# A helical minibinder against a cupin domain-containing protein

Target, a cupin domain-containing protein: MPEPHHEAVELEKILEEARAAGDRWREFLRAGMFSAGVYRLSAGETDDQTPHAEDEIYYVLAGRAELEVEGKRRAVEPGSIAFVAKLAEHRFVDIAEDLELLVIFAPPET

Starting minibinder: SDYEEALRAALRAFIQAVENYLRKKNAGEEDEDDDDAEADLRRLERDVETAGEALMQALEDFLAAS

Structure prediction before any mutation:
């Protein structure tokens, strides 16, 4: 689990707000070439997301699970970086600990 | 690998740029009579865009090498 130290204080505040509101997804940045948000899934939850029109980077801030992309699974844990190409089928599965993820879309999510 | 190290460095730089921008924005000064604060916020926003472009480039380099 990443330490909530002074380098990522604002990101942790966003996560705290999302937890309090019960938000699965909270966008916090929309720039010309990309957007970014936080994505949260509870342990045991079903991730039923559909393919996105944008390329994605996931950075795991907390939790443990597997990421399935086009039928292939890989374990993810805090510090894991994953790329998901646009239109690829993907979902987090076998969520063992509550996931919190930084997500970057390029281009900005529509 | 050197490519993975570059990708992680670019991601760390992006997160730091985002932190700097949000810290300034959340200080609540962007709509006040403070032209220096607004100029700083625009600069920090440009820093986020620059870091994001570098991150996307590092990702492309990593994928091409793998």
């Amino acid at each position: 689990m990443p330490e909530p130290h002074h380098e990522a204080v604002e990101l942790e505040k966003i996560l705290e707000e999302a937890r309090a509101a019960g938000d699965r997804w909270r966008e916090f940045l929309r720039a010309g070439m990309f957007s970014a948000g936080v994505y949260r899934l509870s342990a045991g939850e079903t991730d039923d997301q559909t393919p996105h029109a944008e390329d994605e980077i996931y950075y795991v801030l907390a939790g443990r699970a597997e990421l399935e992309v086009e039928g292939k699974r890989r374990a993810v844990e805090p510090g894991s970086i994953a790329f998901v190409a646009k239109l690829a089928e993907h979902r987090f599965v076998d969520i063992a600990e509550d996931l919190e993820l930084l997500v970057i879309f390029a281009p900005p999510e529509t | 690998s050197d490519y993975e190290e570059a990708l992680r460095a670019a991601l760390r730089a992006f997160i730091q740029a985002v932190e700097n921008y949000l810290r300034k924005k959340n200080a609540g000064e962007e709509d006040e009579d403070d032209d220096d604060a607004e100029a700083d916020l625009r600069r920090l926003e440009r820093d986020v865009e620059t870091a994001g472009e570098a991150l996307m480039q590092a990702l492309e380099d990593f994928l091409a090498a793998s």

The site centred on a largely hydrophobic strand surface, including the target's F28, L29, I57, Y59, I81, F83, L102 and I104. It was bordered by loop residues such as F34 and by a helix carrying V9, E10 and L11. The binder laid two helices across it. All structures and binding effects described here were computed, not measured.

Each variant was built from the best design so far, the incumbent, and compared with it.

## Y21W

Y21W probably left the binder holding the target much more tightly. Tyrosine and tryptophan at this first-helix position both rested against the target's L29, which the broader indole may have covered better. The binder's F14 and V18 gained contacts while its L22, V48 and M56 lost some, so the contacts did not fully explain the size of the effect. This variant became the incumbent.

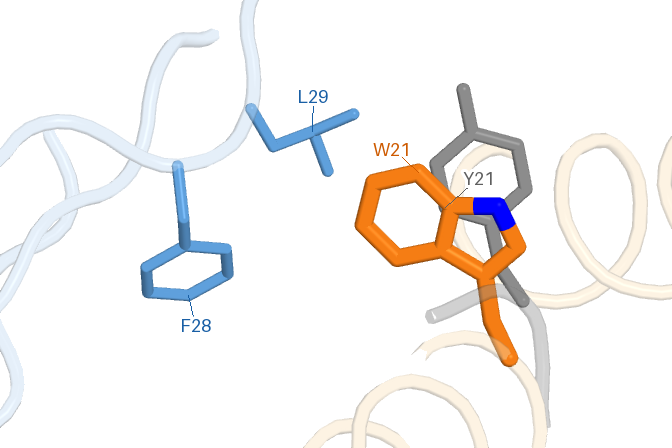
Y21W beside the target's F28 and L29, with the old side chain gray, the new one orange and target residues blue. Only one of the repeated predictions is pictured each time, with dashes for its possible hydrogen bonds; some don't hold up in repeat predictions, and the text doesn't count them.

## L7M/I15K/M56Q

Here L7M/I15K/M56Q was examined, and predicted binding was greatly diminished. No reliable binding arrangement emerged. The binder's L7 had lain against the target's I81, and its I15 against Y59 and L102, while its M56 had only grazed the site. Placing a charged lysine on hydrophobic ground was a plausible cause, although the swaps were not separated.

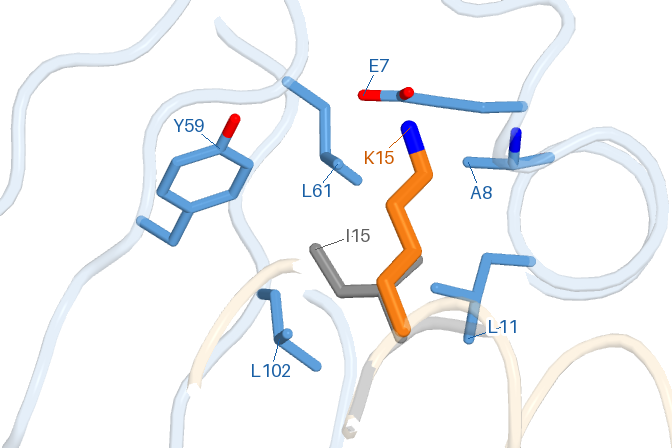
I15K laid onto the earlier design's pose, near the target's L11, Y59 and L102.

## N26R/G52F/M56W

In the presence of N26R/G52F/M56W, modelled binding appeared enhanced. On the second helix, G52 had scarcely reached the target's F34, whereas phenylalanine met M33, F34, I104 and A106. Tryptophan replaced the glancing contacts of the binder's M56 with firmer ones to the target's D55, I57, F83 and A106. On the first helix, R26 exchanged asparagine's hydrogen bond to the target's E10 for salt bridges with E10 and E17, despite the like charge of K13 nearby.

Filled hydrophobic space and charge pairing could both have helped. All three swaps were carried forward in the new incumbent.

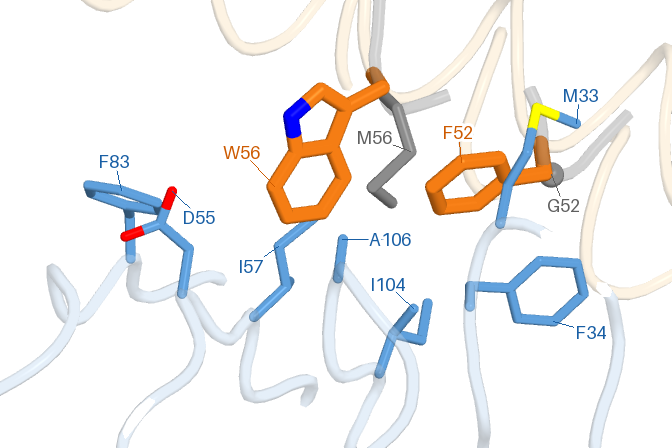
M56W and G52F among the target's M33, F34, D55, I57, F83, I104 and A106.

## Y3E

Y3E probably left the binder holding the target about as tightly. Neither residue, near the start of the first helix, made lasting contact with the target. The swap was not retained.

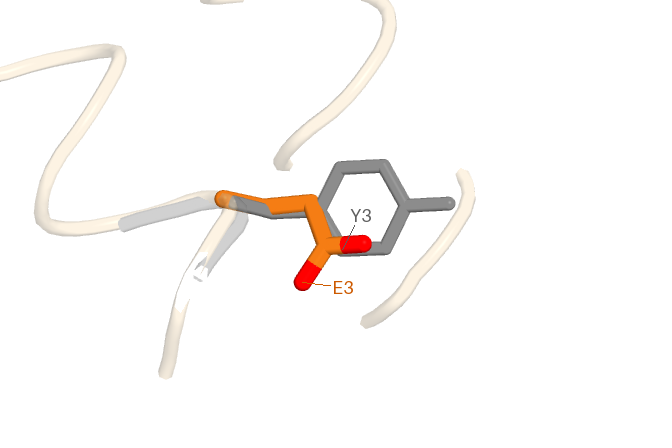
Y3E, with no target residue close enough to be drawn.

## L11F/F52M/L59I

With L11F/F52M/L59I, the computed effect was a large loss of binding. The binder's F11 kept leucine's contacts with the target's Y59 and I81 and added I57 and I104. However, its M52 no longer reached the target's M33 or A106, and its I59 lost F83. All three replacements were hydrophobic, which suggested that shape mattered as well as oiliness.

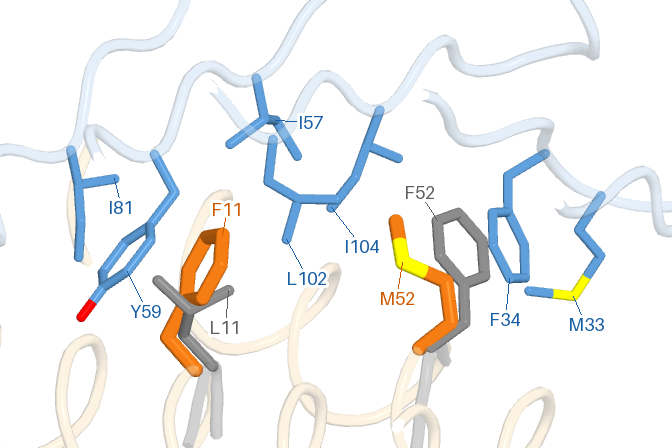
L11F and F52M near the target's F34, I57, Y59, I81 and I104.

## R23K

In the presence of R23K, predicted binding appeared essentially unaffected. Lysine lay against the target's E10 as arginine had, preserving a long, positively charged side chain. The incumbent stood.

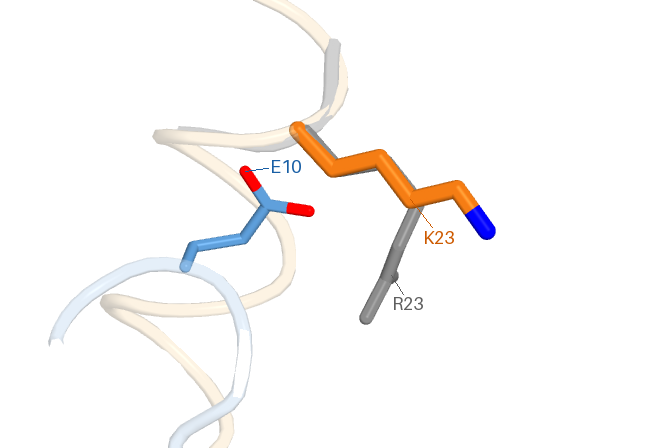
R23K beside the target's E10.

## L7R/E49Y/W56D

L7R/E49Y/W56D probably left the binder holding the target far less tightly, and the complex could not be modelled with confidence. Arginine replaced a leucine that had covered the target's I81. Aspartate removed the large ring at binder position 56 and would have brought negative charge near the target's D55. Either could have been costly, while the binder's E49 had only brushed the target's A31 and M33.

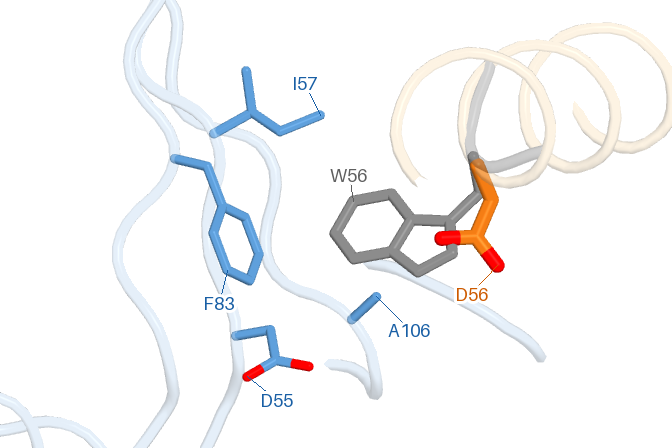
W56D laid onto the earlier design's pose, near the target's D55, I57, F83 and A106.

## E32G

Here E32G was examined, and computed binding was largely unchanged. The position lay in the loop between the binder's helices, where neither residue engaged the target steadily. The swap was not kept.

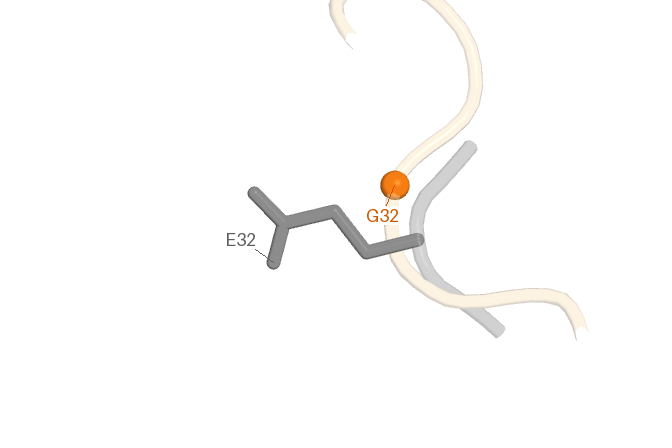
E32G, with no target residue near enough to show.

## R23P

With R23P present, modelled binding appeared about the same. Proline still touched the target's E10, although the binder's R26 lost its salt bridge to that residue and its L22 lost the target's F28. Proline usually strains a helix, and the contacts did not explain this tolerance. The incumbent remained.

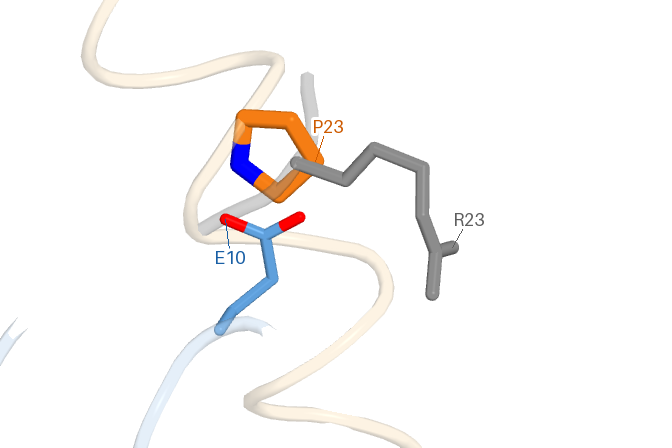
R23P next to the target's E10.

## E19M

E19M probably left the binder holding the target less tightly. Glutamate on the first helix had hydrogen-bonded to the backbone of the target's V9, E10 and L11, as a carboxylate can where amide groups lie exposed at the start of a helix. Methionine merely touched E10, and the binder's neighbouring L22 also lost contacts. A new salt bridge from the binder's R23 to the target's E10 apparently did not compensate.

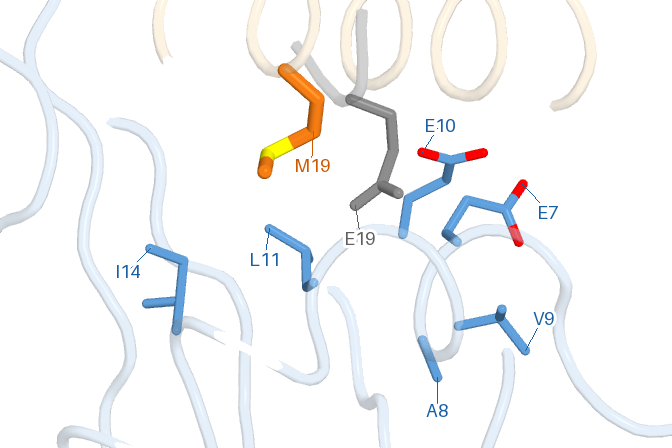
E19M beside the target's A8, V9, E10 and L11.

## L22S

When L22S was examined, predicted binding was little affected. Leucine had touched the target's E10, I14 and F28. Serine kept only E10 but hydrogen-bonded to it, while the binder's W21 picked up the target's F28. These gains may have offset the losses, and the incumbent stood.

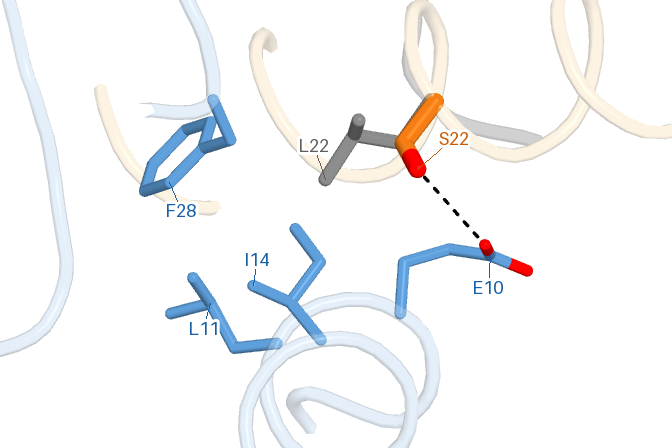
L22S near the target's E10, L11, I14 and F28.

## E19D/E49V/L63S

In the presence of E19D/E49V/L63S, computed binding appeared diminished. Aspartate preserved the hydrogen bonds to the target's backbone, and binder position 49 remained marginal. Serine, however, gave up the contact between the binder's L63 and the target's F83. That was the most visible loss, though a cost from the shorter acid could not be excluded.

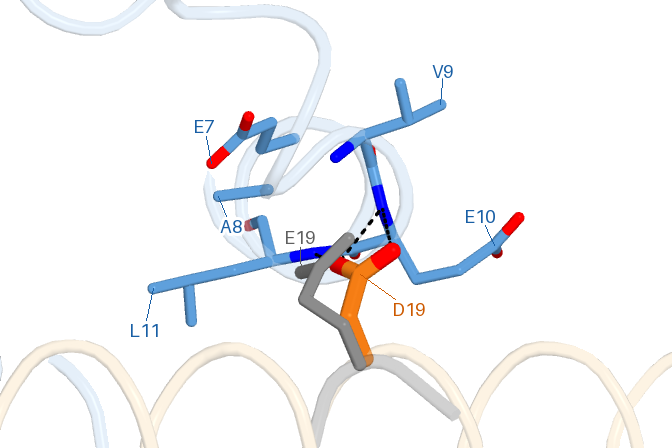
E19D beside the target's A8, V9, E10 and L11.

## L7K/L11R/F52Y

L7K/L11R/F52Y probably weakened binding severely, and no dependable placement of the binder was found. Charged side chains replaced the leucines that had covered the target's Y59 and I81, and tyrosine added a hydroxyl where the binder's F52 had sat among nonpolar residues. Burying such groups without partners is generally costly, but their individual shares were unresolved.

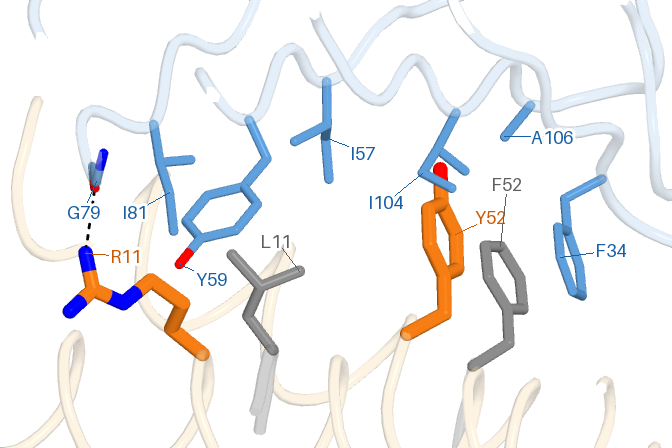
F52Y and L11R near the target's F34, Y59, I81, I104 and A106.

## L55F

Here L55F was examined, and modelled binding was about equal to the incumbent's. Phenylalanine on the second helix kept the target's I57 and reached I104, but the binder's F52 lost I104 and A106. The two rings seemed to compete for the same surface, and the swap was not adopted.

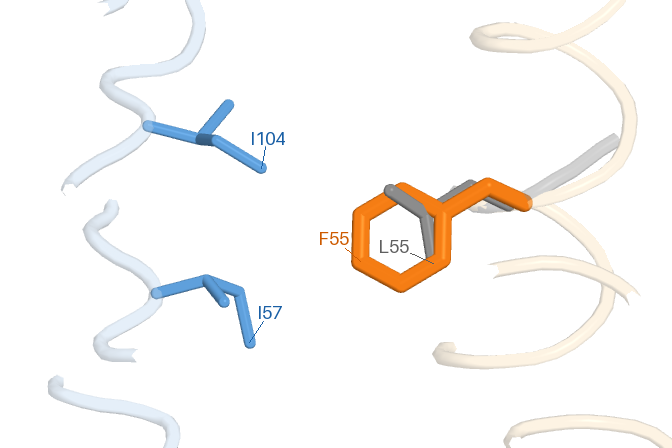
L55F beside the target's I57 and I104.

## R23E/V48P/F52M

With R23E/V48P/F52M, predicted binding appeared greatly diminished, and the binder shifted on the target. Its E23 hardly touched the like-charged target E10. Its P48 kept the target's F34 but may have distorted the second helix, and its M52 again missed the target's M33 and A106. Both variants containing F52M had fared poorly, although neither isolated it.

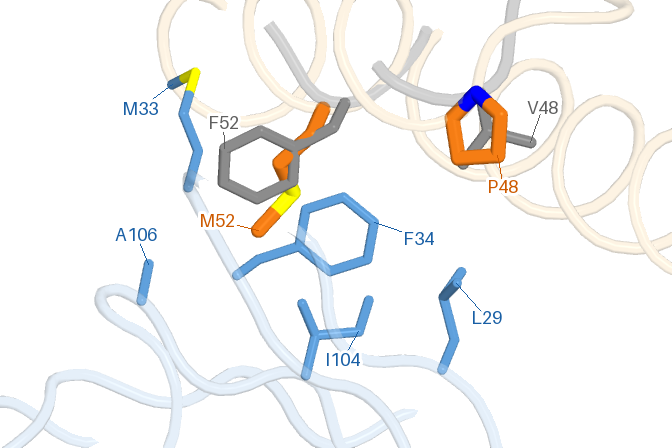
F52M and V48P near the target's L29, M33, F34, I104 and A106.

## F14E/V48Y/E53Q

F14E/V48Y/E53Q probably left the binder holding the target about as tightly. Glutamate only skimmed the target's F34 and I104, where the binder's F14 had rested. Tyrosine extended valine's contact with the target's F34 to L29 and A31, and the binder's Q53 still touched the target's M33. A gain at position 48 may have masked a loss at 14. The incumbent was kept.

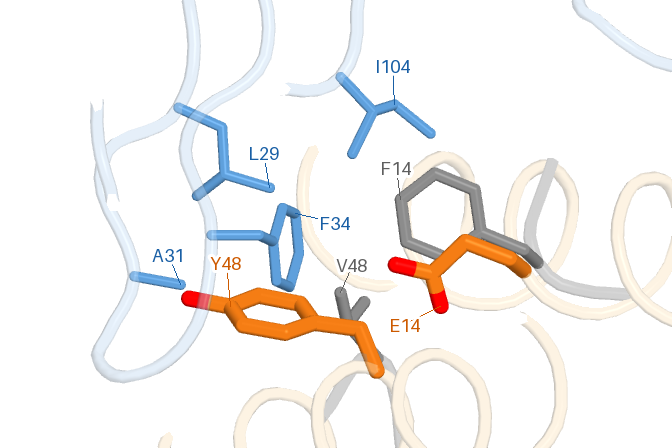
V48Y and F14E near the target's L29, A31, F34 and I104.

## The resulting design

The best design overall was Y21W/N26R/G52F/M56W. It had a confidently modelled interface and was predicted to bind far more tightly than the starting design.

Final sequence: SDYEEALRAALRAFIQAVENWLRKKRAGEEDEDDDDAEADLRRLERDVETAFEALWQALEDFLAAS

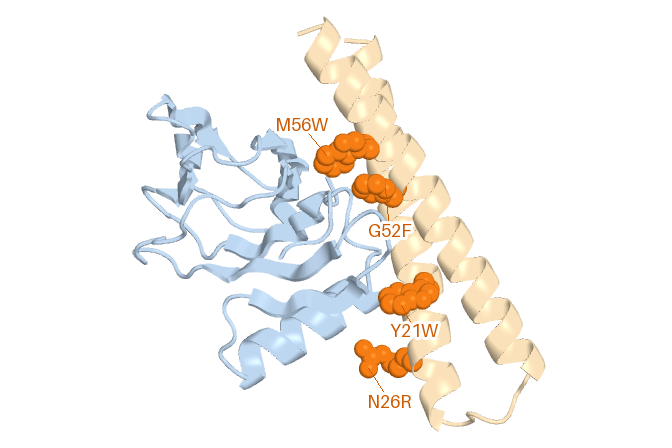
The final complex, with the target pale blue, the binder pale orange and side chains that differ from the start as orange spheres.

## What the target asked of a binder

The predictions favored broad, well-fitted hydrophobic coverage. Tryptophan at binder position 21, against the target's L29, gave the clearest single gain. The binder's F52 and W56 together spanned the target's surface from M33 and F34 to I57 and F83. Aliphatic residues at binder positions 7, 11, 15, 59 and 63 covered the target's Y59, I81, F83 and their neighbours, though these positions were changed only in combinations.

At the polar edge, the predictions favored glutamate at binder position 19 to accept hydrogen bonds from the target's backbone. Arginine at 26, facing the target's E10 and E17, belonged to an improved combination. Binder positions 3, 22, 23, 32 and 55 tolerated the single swaps tried.

The combinations predicted to bind worst argued for avoiding charge at binder positions 7, 11, 15 and 56, replacement of F52, and proline at 48. Enlarging a side chain brought no predicted benefit where it merely took over a neighbour's contacts.